The nanobody followed here covers a patch of a nucleotidyltransferase domain protein (PXO1-24) from Eubacteriales. The patch consists of a hydrophobic strand, the loop running from it toward the C-terminus, and nearby helices, one of which presents an arginine.

Target sequence: MDLQIRSELDMISKTIADTVSVNTIYLFGSYAYGQPHRDSDFDLYVIIPDDSMRPLEAMQTIGHALYHVKKRPADILVGTQSNFEQRKTLPTIERTIFRNGVILYGDQQPVQAMA

Starting nanobody: EVQLVESGGRLVRTGGSLRLSCAASGRTFIIDIMGWFRQAPGKEREVVAAIRTFTGSTWHADFVKGRFTISRDNAKNTVYLQMNSLKPEDTAVYYCAASTNPILTVDDAYWGQGTQVTVSS

Numbering runs sequentially along each chain and follows no antibody scheme. All structures and binding outcomes are predictions, with no measurements behind them.

In the starting design, our first incumbent, CDR2 residue Phe54 rests against the target's Met1, Arg6, Leu9, Val102 and Leu104. The binder's Ile33, Ala50 and Trp59 gather around target Pro110, while its Asp32, Arg52 and Leu104 hydrogen-bond to the target's backbone. Every swap is made in the binder.

## Mutant 1: positions 32 and 52

Changing aspartate 32 to arginine and arginine 52 to isoleucine is predicted to weaken binding sharply. Asp32 normally bonds to the backbone of target Ile103, and Arg52 to that of Gln108 and Gln109. The mutant has no reliable bound structure, but reversing one charge and removing another plausibly disrupts these bonds.

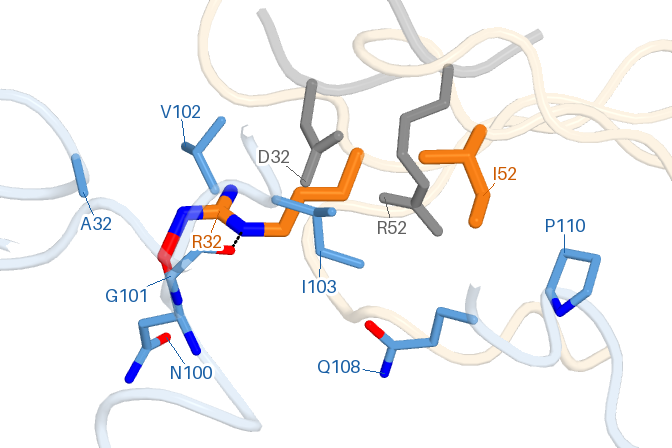
Aspartate 32 to arginine and arginine 52 to isoleucine, with old side chains gray, new ones orange, and target residues including Ile103 and Gln108 blue. Each close-up shows one of several predicted models, with close polar atoms joined by dashes; only those that persist from model to model count as bonds in the text.

## Mutant 2: position 55

Threonine 55 to valine, alone, is predicted to weaken binding greatly. Thr55 lies against target Tyr105, and valine keeps its shape while replacing a hydroxyl with a methyl. That hints at a role for the hydroxyl, though the contact does not explain why the model can no longer place the binder confidently.

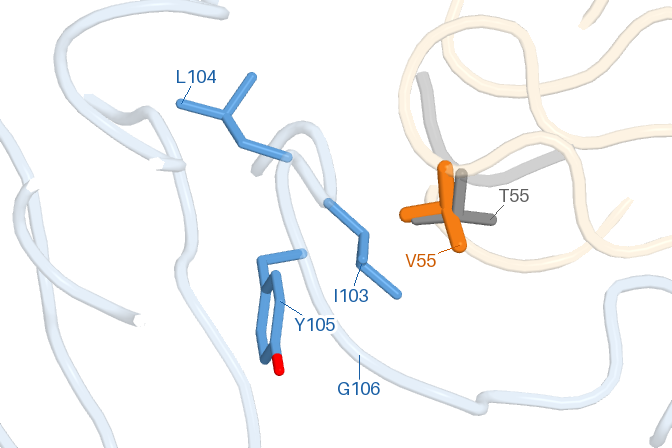
Threonine 55 to valine, beside target Leu104 and Tyr105.

## Mutant 3: positions 32 and 54

With aspartate 32 to phenylalanine and phenylalanine 54 to leucine, predicted binding is far weaker. No dependable pose emerges. A phenyl ring cannot reproduce the aspartate's hydrogen bond, and leucine may be too small to span the target's helix and strand as Phe54 does. Either swap could be responsible.

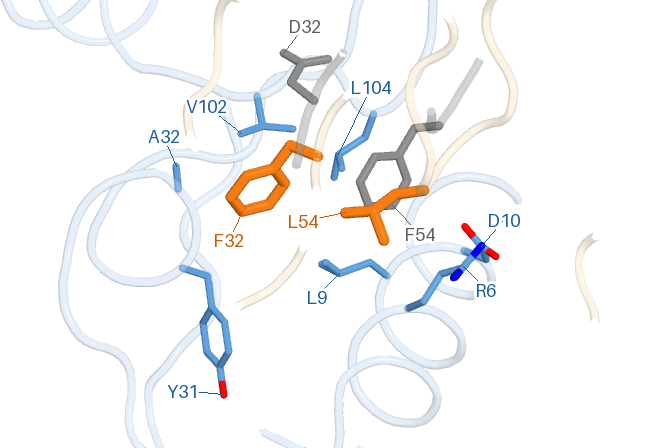
Aspartate 32 to phenylalanine and phenylalanine 54 to leucine, near target Arg6, Leu9 and Val102.

## Mutant 4: positions 51, 53 and 58

Isoleucine 51 to histidine, threonine 53 to isoleucine and threonine 58 to valine are together expected to weaken binding severely. Ile51 and Thr58 only graze target Pro110, and Thr53 bonds to target Arg6 through its own backbone. The mutant's placement is uncertain, perhaps because the swaps reshape CDR2.

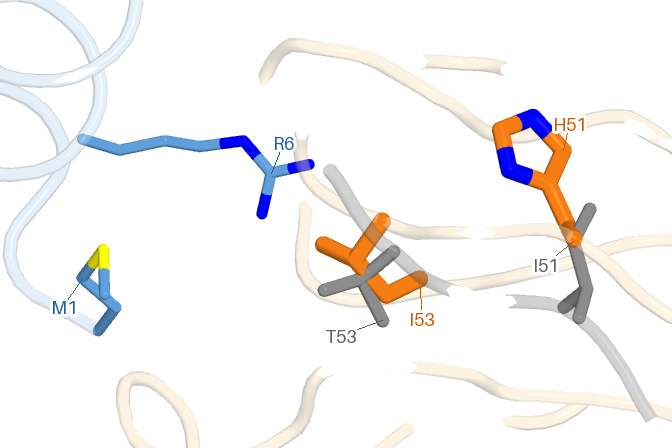
Isoleucine 51 to histidine and threonine 53 to isoleucine, with target Met1 and Arg6.

## Mutant 5: positions 32 and 33

Swapping aspartate 32 to glycine and isoleucine 33 to alanine greatly weakens predicted binding. The original CDR1 side chains touch target Val102 and Pro110, respectively. Trimming both probably leaves too little surface there, although no trustworthy complex is available to inspect.

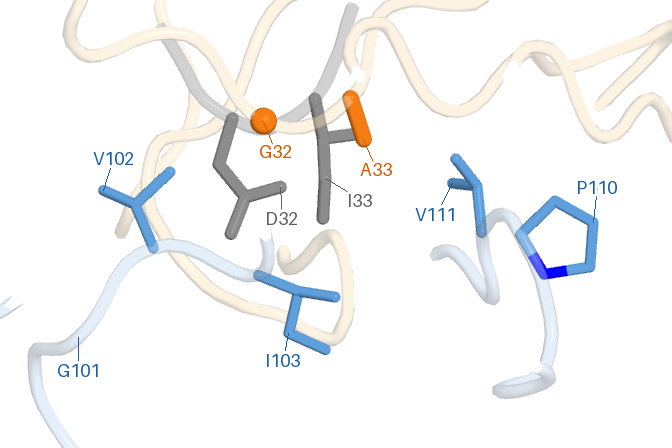
Aspartate 32 to glycine and isoleucine 33 to alanine, near target Val102 and Pro110.

## Mutant 6: positions 52, 57 and 101

Arginine 52 to asparagine, serine 57 to asparagine and asparagine 101 to glycine are together predicted to strengthen binding. Asn52 gives up the arginine's bonds to target Gln108 and Gln109 for one to the backbone of Ile103. Where serine only brushed the target, Asn57 bonds to the backbone of Gly106 and Gln108 and touches Asp107. Binder Gly101 makes no lasting contact.

Asparagine's short amide can both donate and accept hydrogen bonds, which probably suits this exposed backbone. No single swap can take the credit, and all three enter the new incumbent.

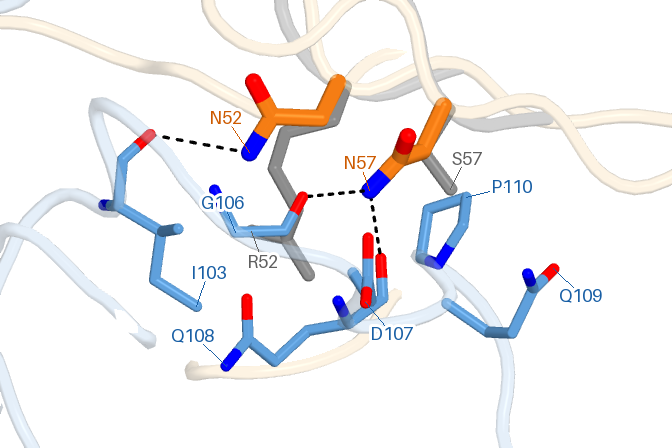
Arginine 52 to asparagine and serine 57 to asparagine, along target Ile103, Gly106 and Gln108.

## Mutant 7: positions 54, 55 and 104

Phenylalanine 54 to leucine, threonine 55 to methionine and leucine 104 to isoleucine weaken modelled binding drastically. The swaps remove the ring against target Leu9 and Val102, lengthen the side chain beside Tyr105, and add branching next to a backbone bond with Pro110. With no reliable pose, the cause stays open.

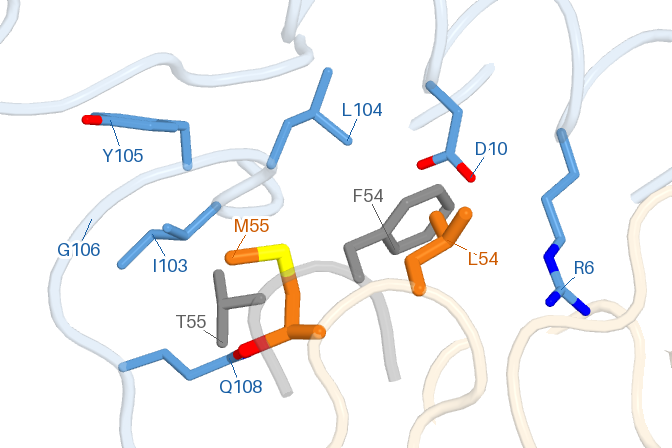
Phenylalanine 54 to leucine and threonine 55 to methionine, near target Arg6, Leu104 and Tyr105.

## Mutant 8: positions 53 and 55

Pairing threonine 53 to glutamate with threonine 55 to serine is predicted to weaken binding heavily. Thr53 bonds to target Arg6 through both side chain and backbone, while Thr55 touches target Ile103 and Tyr105. The mutant docks without confidence. Serine keeps the hydroxyl, so the missing methyl may matter, but glutamate's effect cannot be separated out.

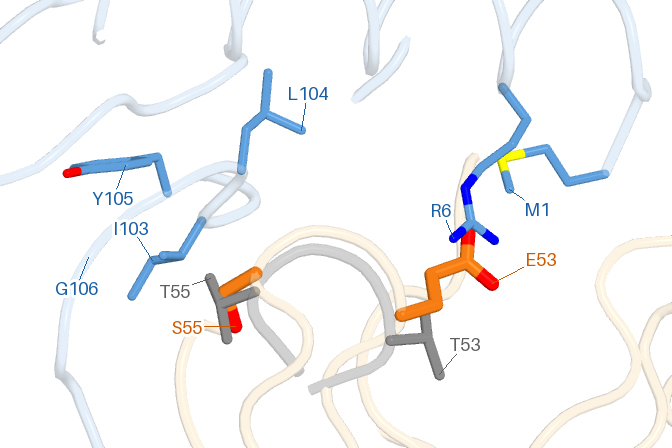
Threonine 53 to glutamate and threonine 55 to serine, with target Arg6 and Tyr105.

## Mutant 9: positions 30, 32 and 55

Changing isoleucine 30 to methionine, aspartate 32 to valine and threonine 55 to leucine makes predicted binding much weaker. Ile30 nestles against target Met1, Tyr31 and Val102, and the other two line the strand. All three replacements are hydrophobic, yet no convincing complex forms, suggesting that greasiness cannot substitute for shape and hydrogen bonding.

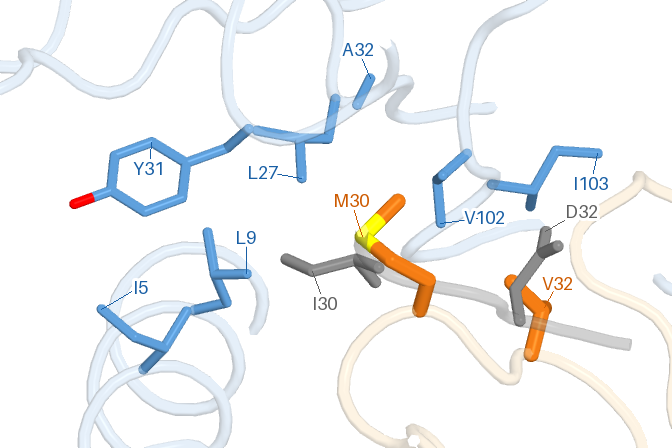
Isoleucine 30 to methionine and aspartate 32 to valine, near target Tyr31 and Val102.

## Mutant 10: positions 28 and 53

Threonine 28 to arginine plus threonine 53 to glutamate is expected to weaken binding greatly. Arg28 reaches the backbone of target Ala32 from a previously idle position, and Glu53 replaces threonine's hydrogen bonds to target Arg6 with a salt bridge. Meanwhile, binder Thr55 loses target Ile103 and binder Asn74 loses Arg6. These losses hardly explain so large a drop, and attractive new contacts clearly guarantee nothing.

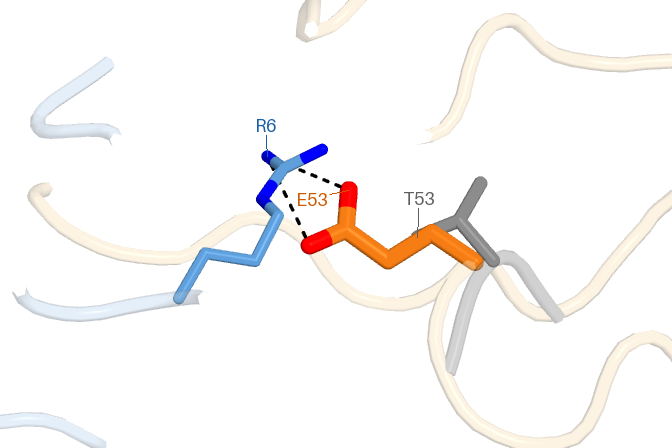
Threonine 53 to glutamate, beside target Arg6.

## Mutant 11: positions 59 and 103

After tryptophan 59 to isoleucine and isoleucine 103 to leucine, computed binding weakens steeply. Both original residues cover target Pro110 and Val111, and the mutant finds no secure position. Aromatic rings stack well on proline, so the lost tryptophan is a reasonable suspect.

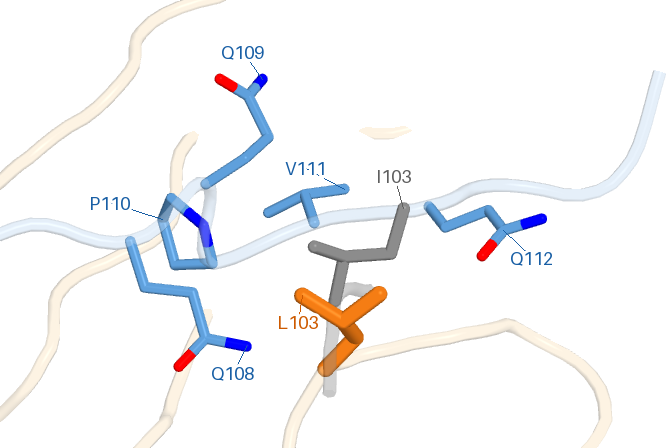
Isoleucine 103 to leucine, with target Pro110, Val111 and Gln112.

## Mutant 12: positions 29 and 57

Phenylalanine 29 to asparagine with asparagine 57 to glutamate is predicted to weaken binding severely. The first swap removes a ring lying on target Ala32 and Tyr33. The second puts a negative charge near target Asp107 and removes the amide that bonds to the neighbouring backbone. Both are plausible costs, though the new geometry is uncertain.

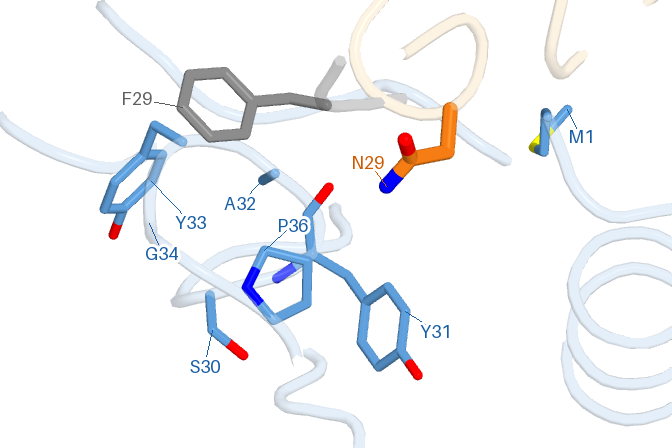
Phenylalanine 29 to asparagine, overlaid on the incumbent's pose near target Ala32 and Tyr33.

## Mutant 13: positions 33 and 103

Swapping isoleucine 33 to valine and isoleucine 103 to leucine weakens predicted binding. Val33 still touches target Pro110, and Leu103 still meets Pro110, Val111 and Gln112. The contacts do not account for the decline, which may reflect a looser fit. Because Leu103 permits a defined complex here, suspicion in mutant 11 falls further on the tryptophan swap.

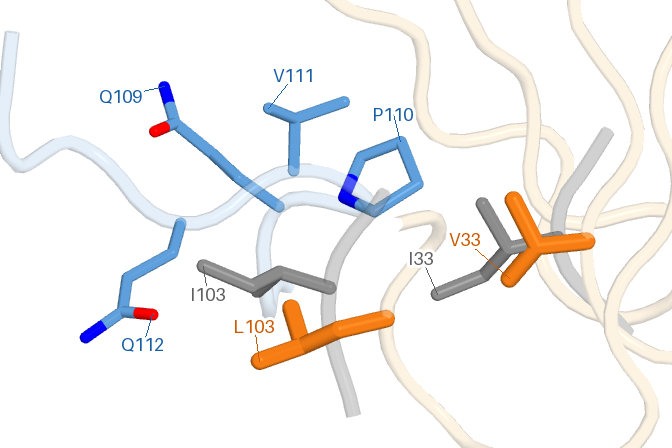
Isoleucine 33 to valine and isoleucine 103 to leucine, around target Pro110 and Val111.

## Mutant 14: position 33

On its own, isoleucine 33 to methionine is expected to weaken binding sharply. A compact, branched side chain against target Pro110 becomes a longer, flexible one, and the model loses confidence in the complex. With the alanine and valine mutants, this suggests a space closely matched to isoleucine.

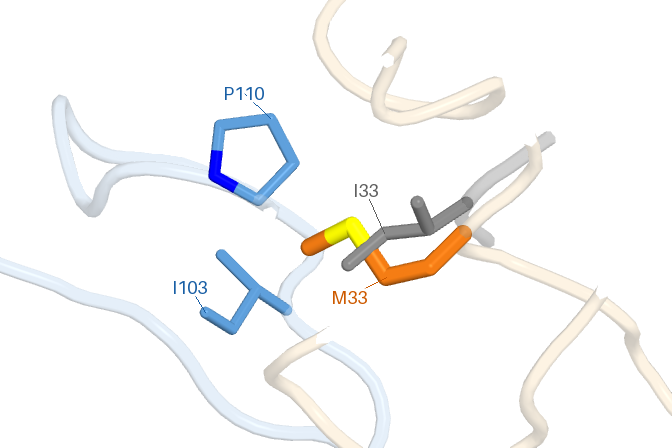
Isoleucine 33 to methionine, with target Ile103 and Pro110.

## Mutant 15: positions 32 and 53

Combining aspartate 32 to glycine with threonine 53 to glutamate is predicted to strengthen binding. Gly32 loses the bond to target Ile103 and only skims Val102. Glu53 keeps a backbone bond to target Arg6, without a salt bridge. In CDR3, binder Pro102 gains contact with target Arg99, Asn100 and Ile103.

Removing the aspartate may let the loops settle differently, or offset the charge glutamate adds. Both swaps have appeared in losing combinations, so their neighbours seem to matter. This mutant becomes the incumbent.

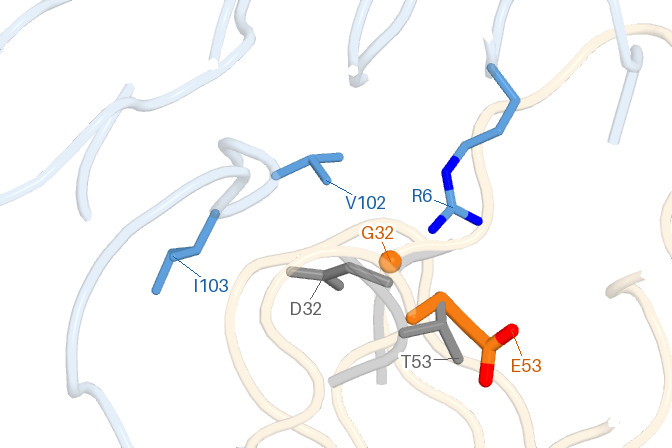
Aspartate 32 to glycine and threonine 53 to glutamate, near target Arg6, Val102 and Ile103.

## Mutant 16: position 51

Isoleucine 51 to proline weakens modelled binding by a wide margin. Ile51 has only a glancing contact with target Pro110, yet the mutant cannot be placed reliably. Proline restricts the backbone and lacks an amide hydrogen, so it probably distorts the base of CDR2.

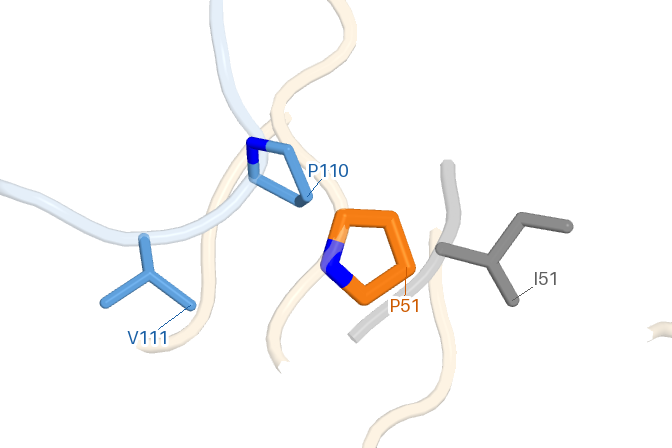
Isoleucine 51 to proline, overlaid on the incumbent's pose near target Pro110 and Val111.

## Mutant 17: positions 55, 57 and 100

Threonine 55 to aspartate, asparagine 57 to arginine and threonine 100 to serine are predicted to weaken binding greatly. Asp55 trades packing on target Tyr105 for a bond to the Gly106 backbone. Arg57 also bonds there and touches target Asp107, but loses the bond to Gln108. Ser100 has no stable contact.

Elsewhere, binder Ile30 loses target Val102 and binder Phe54 loses Met1. The new polar contacts apparently fail to repay the lost packing.

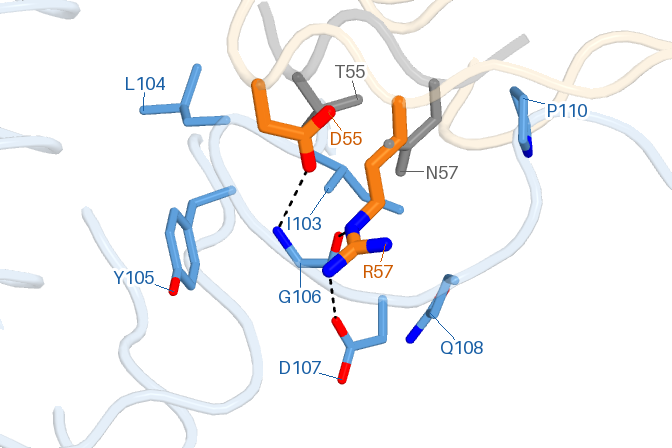
Threonine 55 to aspartate and asparagine 57 to arginine, along target Tyr105, Gly106 and Asp107.

## Mutant 18: position 28

Threonine 28 to arginine, by itself, is predicted to strengthen binding, and the swap is kept. Thr28 scarcely reaches target Pro36, whereas the longer arginine bonds to the backbone of Ala32. Next door, binder Phe29 gains packing on target Asp2 and Tyr31 and a backbone bond with Asp2, so the swap may help seat CDR1.

This design differs from mutant 10 only in having glycine rather than aspartate at position 32. With Arg28 and Glu53 present, that one residue makes a large difference to predicted binding.

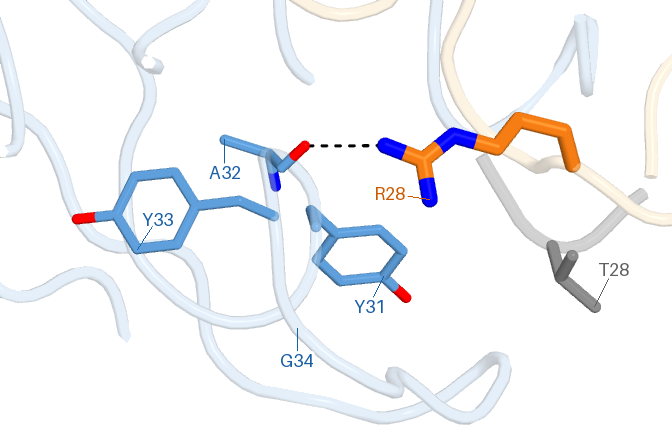
Threonine 28 to arginine, beside target Tyr31, Ala32 and Tyr33.

## What the target asks of a binder

Mutant 18 is the best design overall, with a confidently modelled interface and far stronger predicted binding than the start. It carries Arg28, Gly32, Asn52, Glu53, Asn57 and Gly101.

Final nanobody: EVQLVESGGRLVRTGGSLRLSCAASGRRFIIGIMGWFRQAPGKEREVVAAINEFTGNTWHADFVKGRFTISRDNAKNTVYLQMNSLKPEDTAVYYCAASTGPILTVDDAYWGQGTQVTVSS

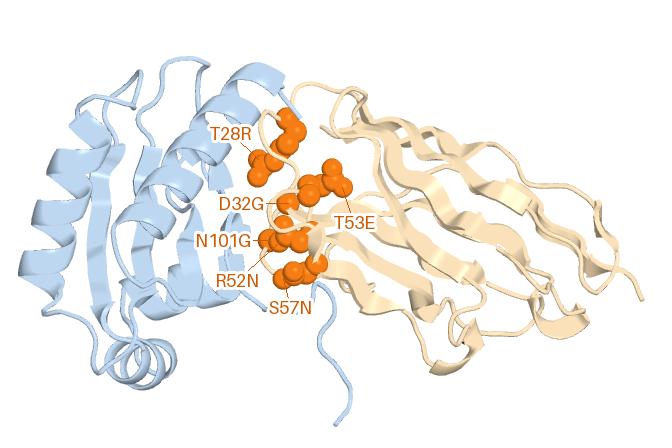
The final complex, with the target pale blue, the binder pale orange and side chains that differ from the start as orange spheres.

The predictions favor two closely fitted hydrophobic patches. In one, binder Phe54 bridges the target's N-terminal helix and its strand, with Ile30 alongside on target Tyr31 and Val102. In the other, the binder's branched Ile33 and Ile103, small Ala50 and aromatic Trp59 surround target Pro110, while binder Leu104 holds its backbone.

Around these patches, they favor side chains that donate hydrogen bonds to the target's backbone: asparagine at binder positions 52 and 57, and arginine at 28. Arg28 and Glu53 are favored in the company of Gly32. Position 55 does best as threonine, against target Tyr105.

The clearest things to avoid are methionine at 33, proline at 51 and valine at 55, each predicted to be very costly alone. Losing the rings at 29, 54 or 59, or putting a charge at 57, also looks unfavorable, though that evidence comes only from combined swaps.